The target is a MarR family winged helix-turn-helix transcriptional regulator from Commensalibacter.

Target sequence: MNDKLSSIVKQSAKKQFRLTVRQFAIMTMVYMDGIEDSTGYYANDLNLSRADVCKALNRLEEIHLVKREKHLCDDRKIKVTKTDTGIQYMRNIGAIH

Starting binder sequence: MNIRELAKKLKKGEAKKLGKEARAFVRENKDEFDDEEYDYVMEIINNYFEALLLFIEVKEKKQ

Modelled complex:
């Protein structure tokens, strides 16, 4: 157990992503729960403003841990989707297999 | 078990106790890490349990 914990940390330290609690919670919803949904879904589920969630999603997308797909500019059908980098991050910290 | 499923089964006090135990385990193994690695592991643990507490709080408000 100690050897696996040490290995995970040392591997992750070279590709450090320093997330806020809000950013991390969103990551767990996307990657552990499989929730690929709109900003409004996360805002409602986390009891946060849409602005706060949008800010967290902007940062996560900036560092490539998620991406957003927009169907129409004046339609609110934007969903958050997984990335390879996000999957690797969640695996490296032991949150998913 | 994912974090939101765990939040459905735990109260705040239980989640806080698990967090303290996880932090104690890492602290007792501090020699396995340099200072930066130790701080990163503690940040991950903090994020995990603070997110768990957040989901517990939201669940309790909806009940």
């Amino acid at each position: 157990m100690n050897d696996k914990l040490s290995s995970i940390v040392k591997q992750s330290a070279k590709k450090q992503f320093r997330l806020t609690v809000r950013q991390f919670a969103i990551m767990t919803m996307v990657y552990m729960d499989g929730i690929e949904d709109s900003t409004g879904y996360y805002a409602n589920d986390l009891n946060l403003s849409r602005a706060d969630v949008c800010k967290a999603l902007n940062r996560l997308e900036e560092i490539h841990l998620v991406k957003r797909e927009k169907h129409l500019c004046d339609d609110r059908k934007i969903k958050v989707t997984k990335t390879d980098t996000g999957i690797q991050y969640m695996r490296n910290i032991g949150a998913i297999h | 078990m994912n974090i939101r499923e765990l939040a459905k089964k735990l109260k705040k006090g239980e989640a806080k106790k698990l967090g303290k135990e996880a932090r104690a385990f890492v602290r007792e193994n501090k020699d396995e890490f340099d200072d930066e690695e130790y701080d990163y592991v503690m940040e991950i643990i903090n994020n995990y349990f603070e997110a768990l507490l957040l989901f517990i709080e939201v669940k309790e408000k909806k009940q």

Every structure here is computed rather than measured, and each verdict on binding is a prediction drawn from the modelled interface.

## Round 1

What happens when the starting binder takes the replacements Y40→K and Y48→L?

Result: Computed binding goes down sharply, and the start remains the running best. Binder Y40, in helix 3, rests against target S12 and R18, while Y48 only grazes target F24. The variant cannot be placed reliably on the target, so its contacts are unknown. A lysine near the positive R18 could be repelled, but neither replacement is tested alone.

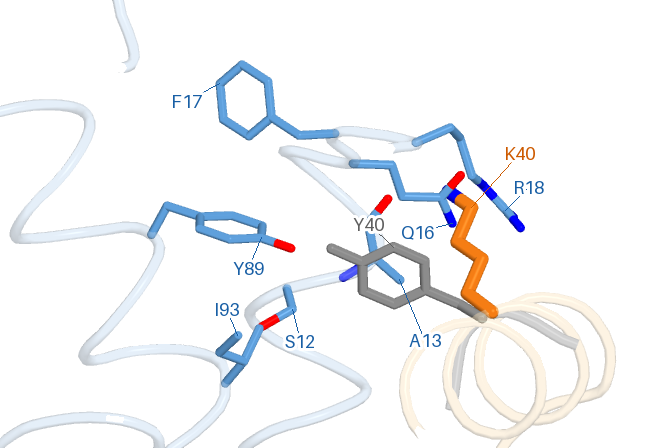
Y40→K, laid onto the earlier pose near target S12 and R18, with the old side chain gray, the new one orange and target residues blue. In every panel, a dashed line is a polar contact in that particular model; a bond that most other predictions lack is treated as absent in the text.

## Round 2

How does the binder fare with V26→A, Y40→T and K61→H?

Result: It is expected to be a much weaker binder, with no dependable bound arrangement. Binder V26, in helix 2, has no lasting target contact, and K61 merely brushes target N47. Threonine may be too short to fill the place of the Y40 ring, though the other replacements could also contribute.

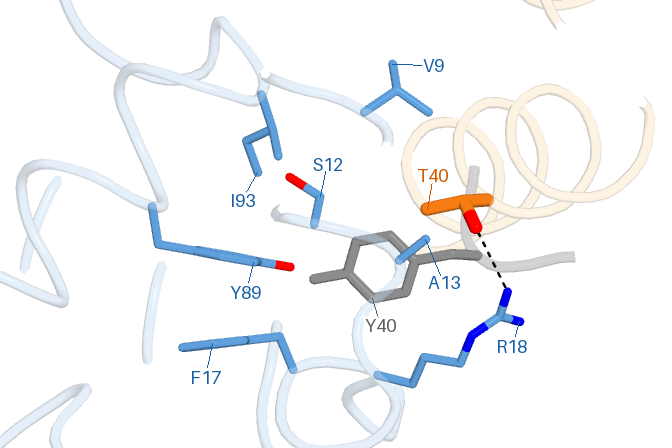
Y40→T beside target S12, R18 and I93.

## Round 3

What do two acidic replacements, I3→D and K62→E, do?

Result: Computed binding falls a long way, and the binder's position becomes uncertain. Binder I3, in helix 1, lies against target T28 and M32, and K62, at the end of helix 3, forms a salt bridge with target D45. Aspartate probably suits the methionine surface poorly, while glutamate would face a like charge.

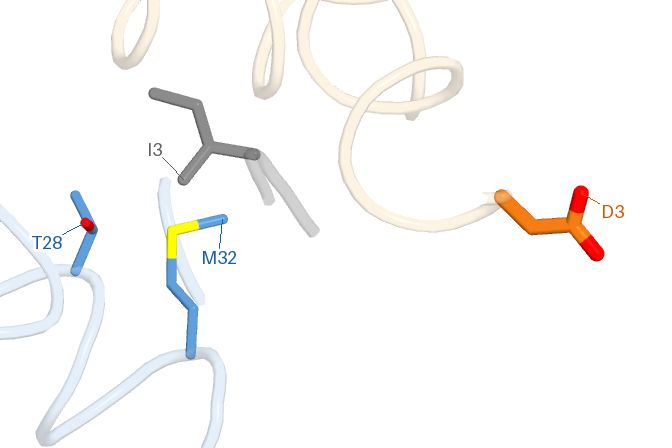
I3→D, overlaid on the earlier pose beside target T28 and M32.

## Round 4

What follows from N47→Y and E50→Y in the middle of helix 3?

Result: A far weaker binder is expected. Binder N47 hydrogen-bonds to the backbone of target L19 and touches F24, while binder E50 meets target V21. The new contacts are unresolved, but the large rings may crowd this stretch and sacrifice the backbone bond.

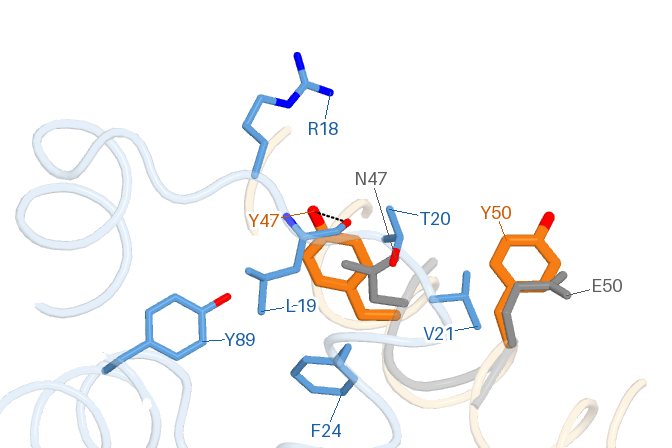
N47→Y and E50→Y near target L19, V21 and F24.

## Round 5

How do R4→V, Y40→F and E50→D compare with the running best?

Result: Computed binding drops steeply, leaving no trustworthy pose. Binder R4 forms salt bridges with target D33 and D45, which valine cannot make. That is a plausible cause, although the binder also loses the hydroxyl at position 40 and some reach toward target V21 at position 50.

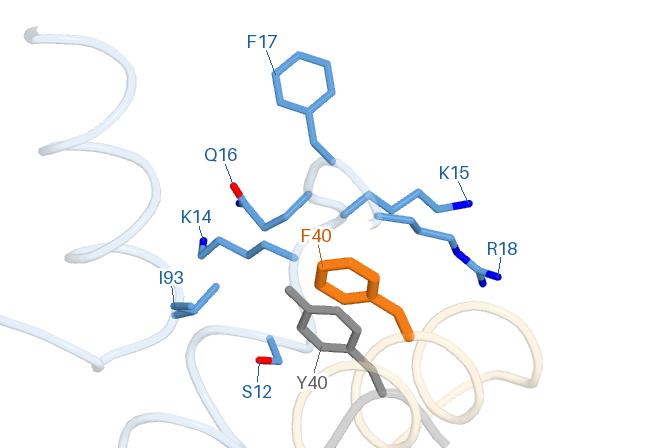
Y40→F near target S12, Q16 and R18.

## Round 6

What if Y40→F is paired with E36→K?

Result: This variant is expected to be a weaker binder. The ring at binder position 40 shifts from target S12 and R18 to V9, S12 and I93, a more hydrophobic setting in keeping with phenylalanine. Binder E36 has a faint contact with target R18, whereas K36 has no regular partner. Either change near R18 could be responsible.

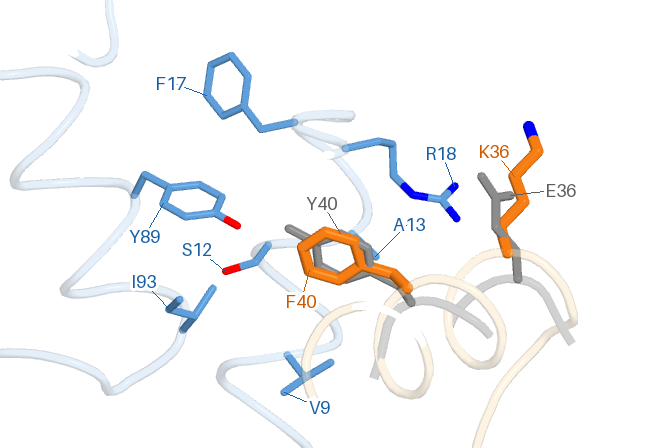
Y40→F and E36→K with target V9, S12, R18 and I93.

## Round 7

What is the effect of I3→H, V41→L and A51→V?

Result: Computed binding goes down greatly, and no clear docking emerges. In the running best, binder I3 touches target T28 and M32, V41 touches target V9, and A51 sits against target A25. Facing alanines suggest a tight fit that valine could disturb, but the polar histidine or longer leucine may matter too.

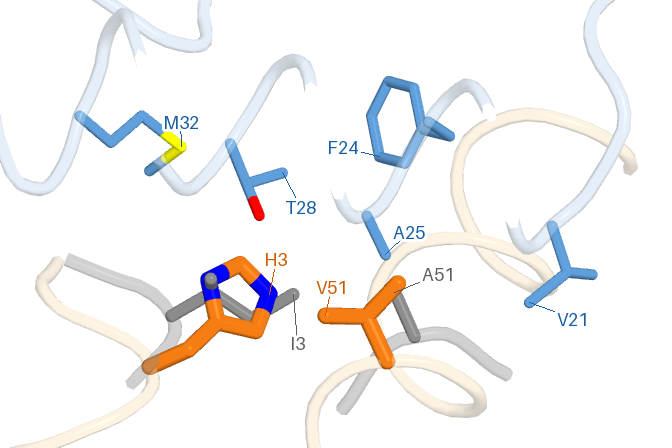
A51→V and I3→H near target A25, T28 and M32.

## Round 8

Where do R4→Y and Y40→S take the design?

Result: The expectation is a much weaker binder, whose placement is unsettled. Tyrosine lacks the charge with which binder R4 pairs with target D33 and D45, and serine offers target S12 and R18 far less surface than Y40. Both losses may count.

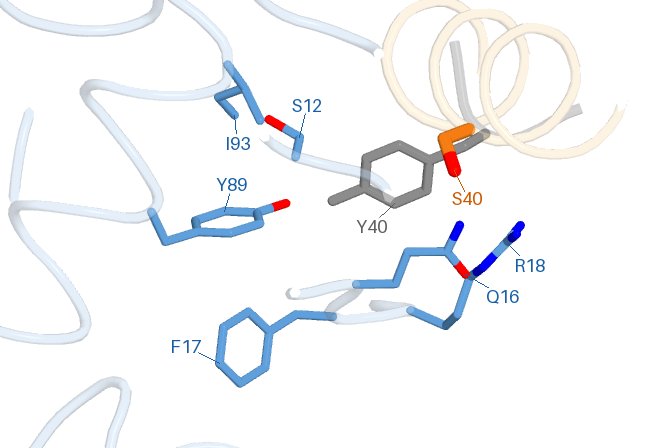
Y40→S, superimposed on the earlier pose near target S12 and R18.

## Round 9

How does helix 3 respond to E36→R and L54→D?

Result: Down goes computed binding, by a wide margin and without a credible pose. Binder L54 makes a hydrophobic contact with target L46, which a charged aspartate is unlikely to preserve. Binder R36 may also bring unwelcome positive charge toward target R18, which E36 skims.

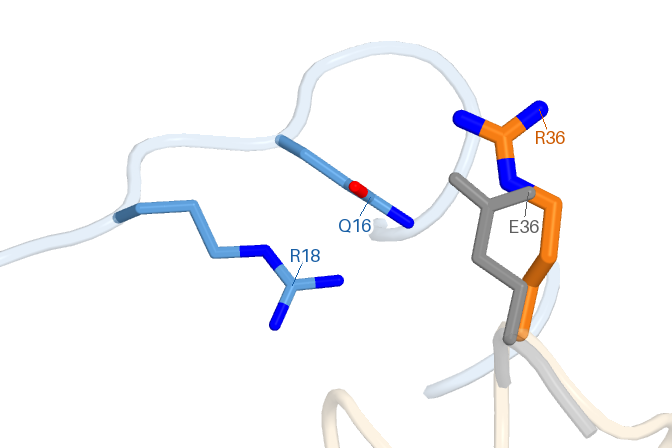
E36→R, laid onto the earlier pose beside target Q16 and R18.

## Round 10

What comes of making two glutamates hydrophobic, with E37→F and E50→V?

Result: The design is expected to be a far weaker binder. Binder E37 lies along target V9 and K10, and E50 against target V21. Hydrophobic side chains might seem suited to those valines, so the old contacts offer little explanation, and the new ones cannot be determined.

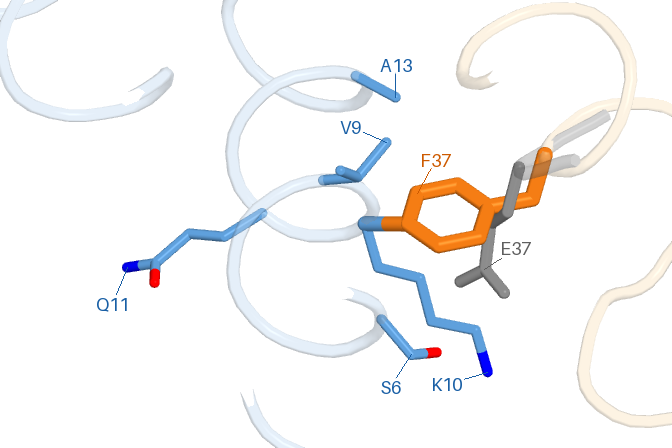
E37→F near target S6, V9 and K10.

## Round 11

What do N2→Y, V26→L and V41→L do together?

Result: Computed binding goes down, so the start is still the running best. In the binder's opening loop, Y2 keeps the contact with target M32 but loses the hydrogen bond N2 makes to target D33. Binder L41 gives up target V9, and position 26 stays off the interface. Binder Y40 also parts from target R18. These losses plausibly add up.

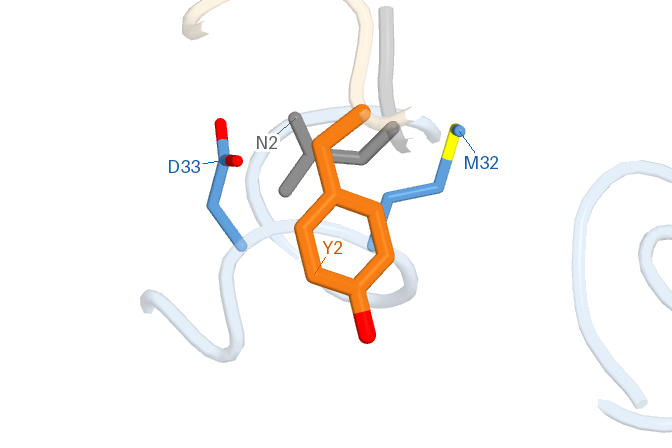
N2→Y beside target M32 and D33.

## Round 12

How do I45→V, F49→Y and F55→M, all in helix 3, affect the binder?

Result: It is expected to be a stronger binder and becomes the running best, keeping all three replacements. Of these positions, only 55 steadily touches the target. M55 retains target A25 and L46 but lacks the contact F55 has with target M29.

Elsewhere, binder R4 gains target I35, V58 gains target N47, and K62 hydrogen-bonds to the backbone of target N44. Binder R4 loses its salt bridge to target D33, and E37 leaves target K10. Flexible methionine may let the helix settle differently, but its effect is not separated from the others.

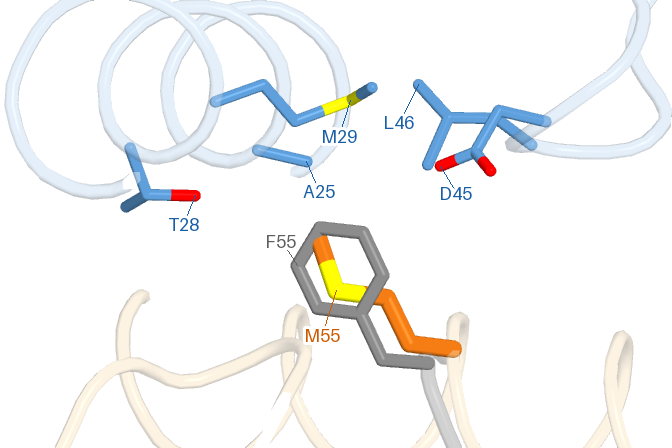
F55→M among target A25, M29 and L46.

## Round 13

On this new background, what do E32→N and Y40→F bring?

Result: Computed binding goes up, and both replacements join the running best. Binder position 32, in helix 2, has no regular target partner before or after. Y40, here against target Q16 and R18, gives way to F40 against the nonpolar target A13 and I93. That pairing is chemically reasonable, but Y40→F also appears in losing rounds 5 and 6, so its companions or the background probably matter.

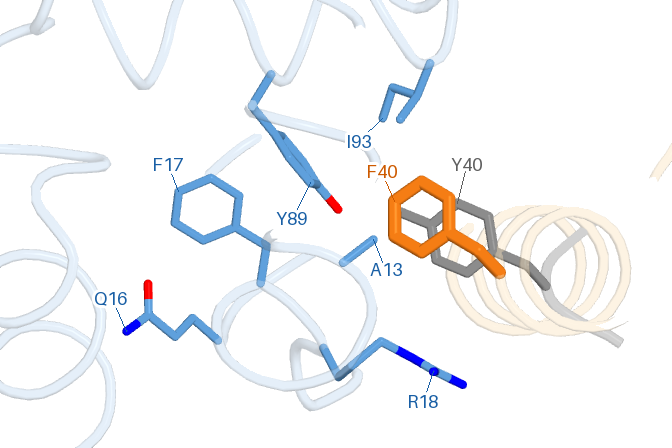
Y40→F with target A13, Q16, R18 and I93.

## Round 14

What happens with N2→D and D39→E?

Result: A much weaker binder is expected, with no well-defined complex. Binder N2 now hydrogen-bonds to target D33 and the backbone of M32. Aspartate has a similar shape, but its side chain cannot donate a hydrogen bond and may repel D33. Binder D39 only just reaches target R18, making position 2 the likelier, though unproven, cause.

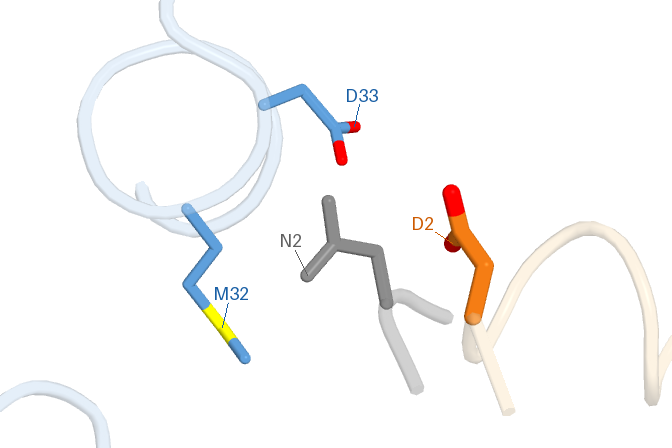
N2→D next to target M32 and D33.

## Round 15

How do N2→V and A51→W fare?

Result: Computed binding plunges, and the fit to the target is left in doubt. Valine's side chain cannot reproduce the hydrogen bonding of binder N2 at target M32 and D33. Tryptophan probably overfills the space between binder position 51 and target A25, consistent with round 7, although neither round isolates that position.

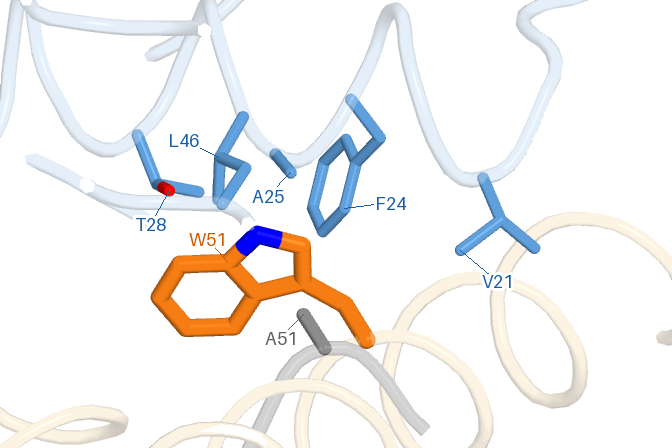
A51→W near target F24, A25 and T28.

## Round 16

What does N2→S do alone?

Result: This design is expected to be a stronger binder, and it takes over as the running best. Binder S2 still touches target M32 and hydrogen-bonds to D33. The bond to the M32 backbone and the packing against D33 disappear, and binder E5 comes close to the like-charged D33, so the contacts do not readily explain the gain. The credit belongs to serine nonetheless, perhaps because a small, neutral hydrogen-bond donor fits here.

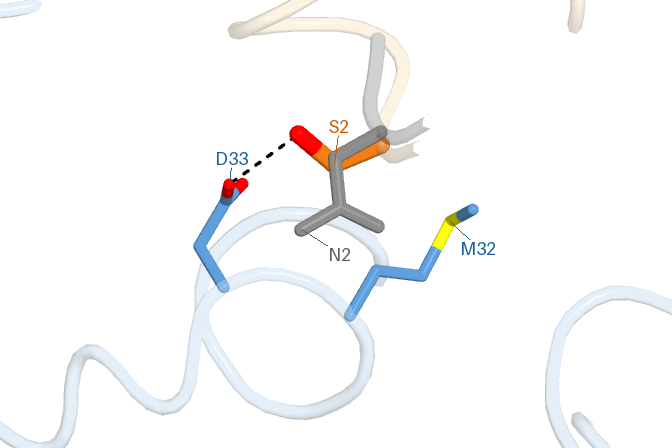
N2→S alongside target M32 and D33.

## Round 17

What follows when F40→Y restores the tyrosine, together with V58→A?

Result: Computed binding goes up, and the running best takes both replacements. Binder Y40 returns to target Q16 and R18, leaving the F40 contacts with target S12, A13 and I93. Binder A58 keeps target L46 but releases target N47. Meanwhile, binder M55 reaches target M29, and K62 presses against target D45 and hydrogen-bonds to its backbone. The smaller alanine may let this end of the helix sit closer, though neither replacement can claim the gain alone.

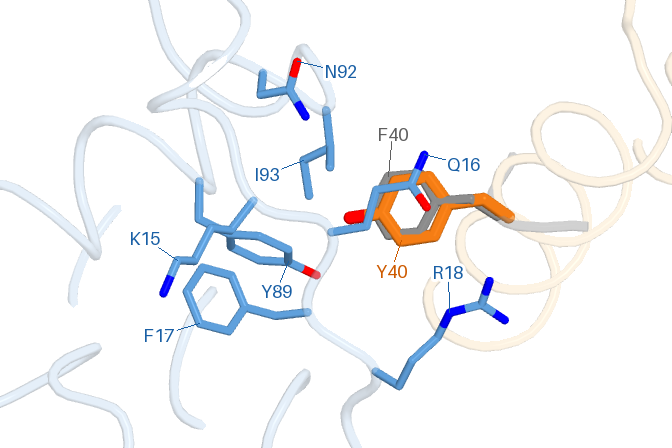
F40→Y near target Q16, R18 and I93.

## Round 18

What is the effect of E50→G and K62→Y?

Result: Computed binding is essentially unchanged, and the running best stays as it is. Binder G50 retains only a trace of the contact E50 makes with target V21. Y62 hydrogen-bonds to target N44, in place of the K62 salt bridge to target D45 and bonds to the N44 and D45 backbone. The contacts do not show why these losses cost so little.

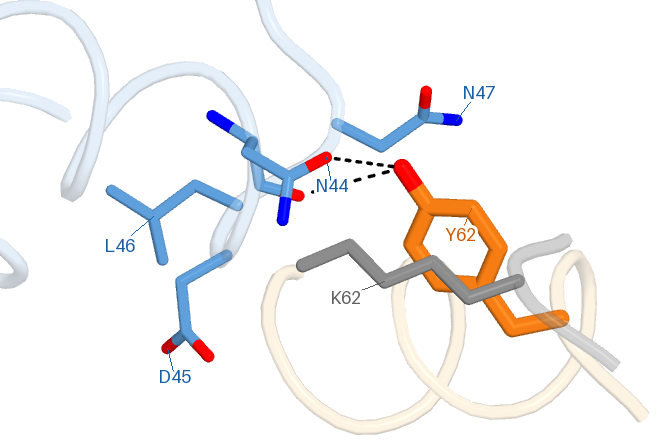
K62→Y beside target N44, D45 and L46.

## What this target wants

The best design overall comes from round 17 and is expected to be a far stronger binder than the start. It carries N2→S, E32→N, I45→V, F49→Y, F55→M and V58→A.

Final sequence: MSIRELAKKLKKGEAKKLGKEARAFVRENKDNFDDEEYDYVMEIVNNYYEALLLMIEAKEKKQ

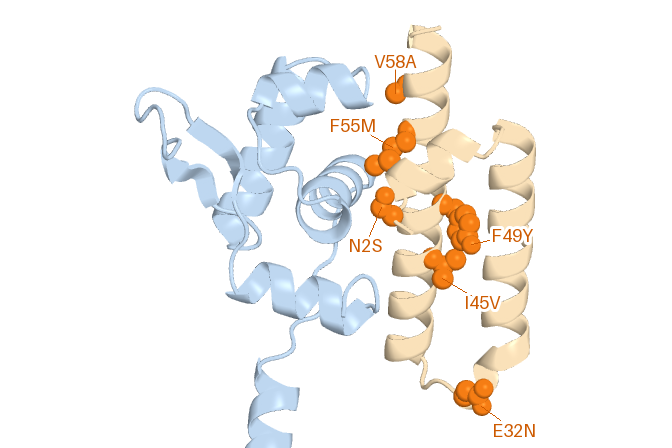
The whole final complex, with the target pale blue, the binder pale orange and side chains that differ from the start as orange spheres.

At the binder's N-terminus, the predictions favor a small, neutral hydrogen-bond donor at position 2 facing target D33, with serine the only replacement tested alone. The best design also keeps hydrophobic I3 against target T28 and positive R4 paired with target D45.

Along binder helix 3, they favor an aromatic ring at position 40, either tyrosine toward target Q16 and R18 or, in some backgrounds, phenylalanine toward A13 and I93. Binder E43 pairs with target R18 and I44 covers target I93, though neither is varied. Binder N47 supplies a hydrogen bond to the target L19 backbone. Compact or flexible nonpolar side chains at binder A51, M55 and A58 suit the patch formed by target A25, M29 and L46. Binder K62 engages target N44 and D45, although a variant with tyrosine there and glycine at 50 holds level.

The predictions argue against acidic residues at binder positions 2, 3, 54 and 62, loss of the charge at 4 or the ring at 40, and added bulk at 47 or 51. Each of these warnings is inferred from replacements made in combination.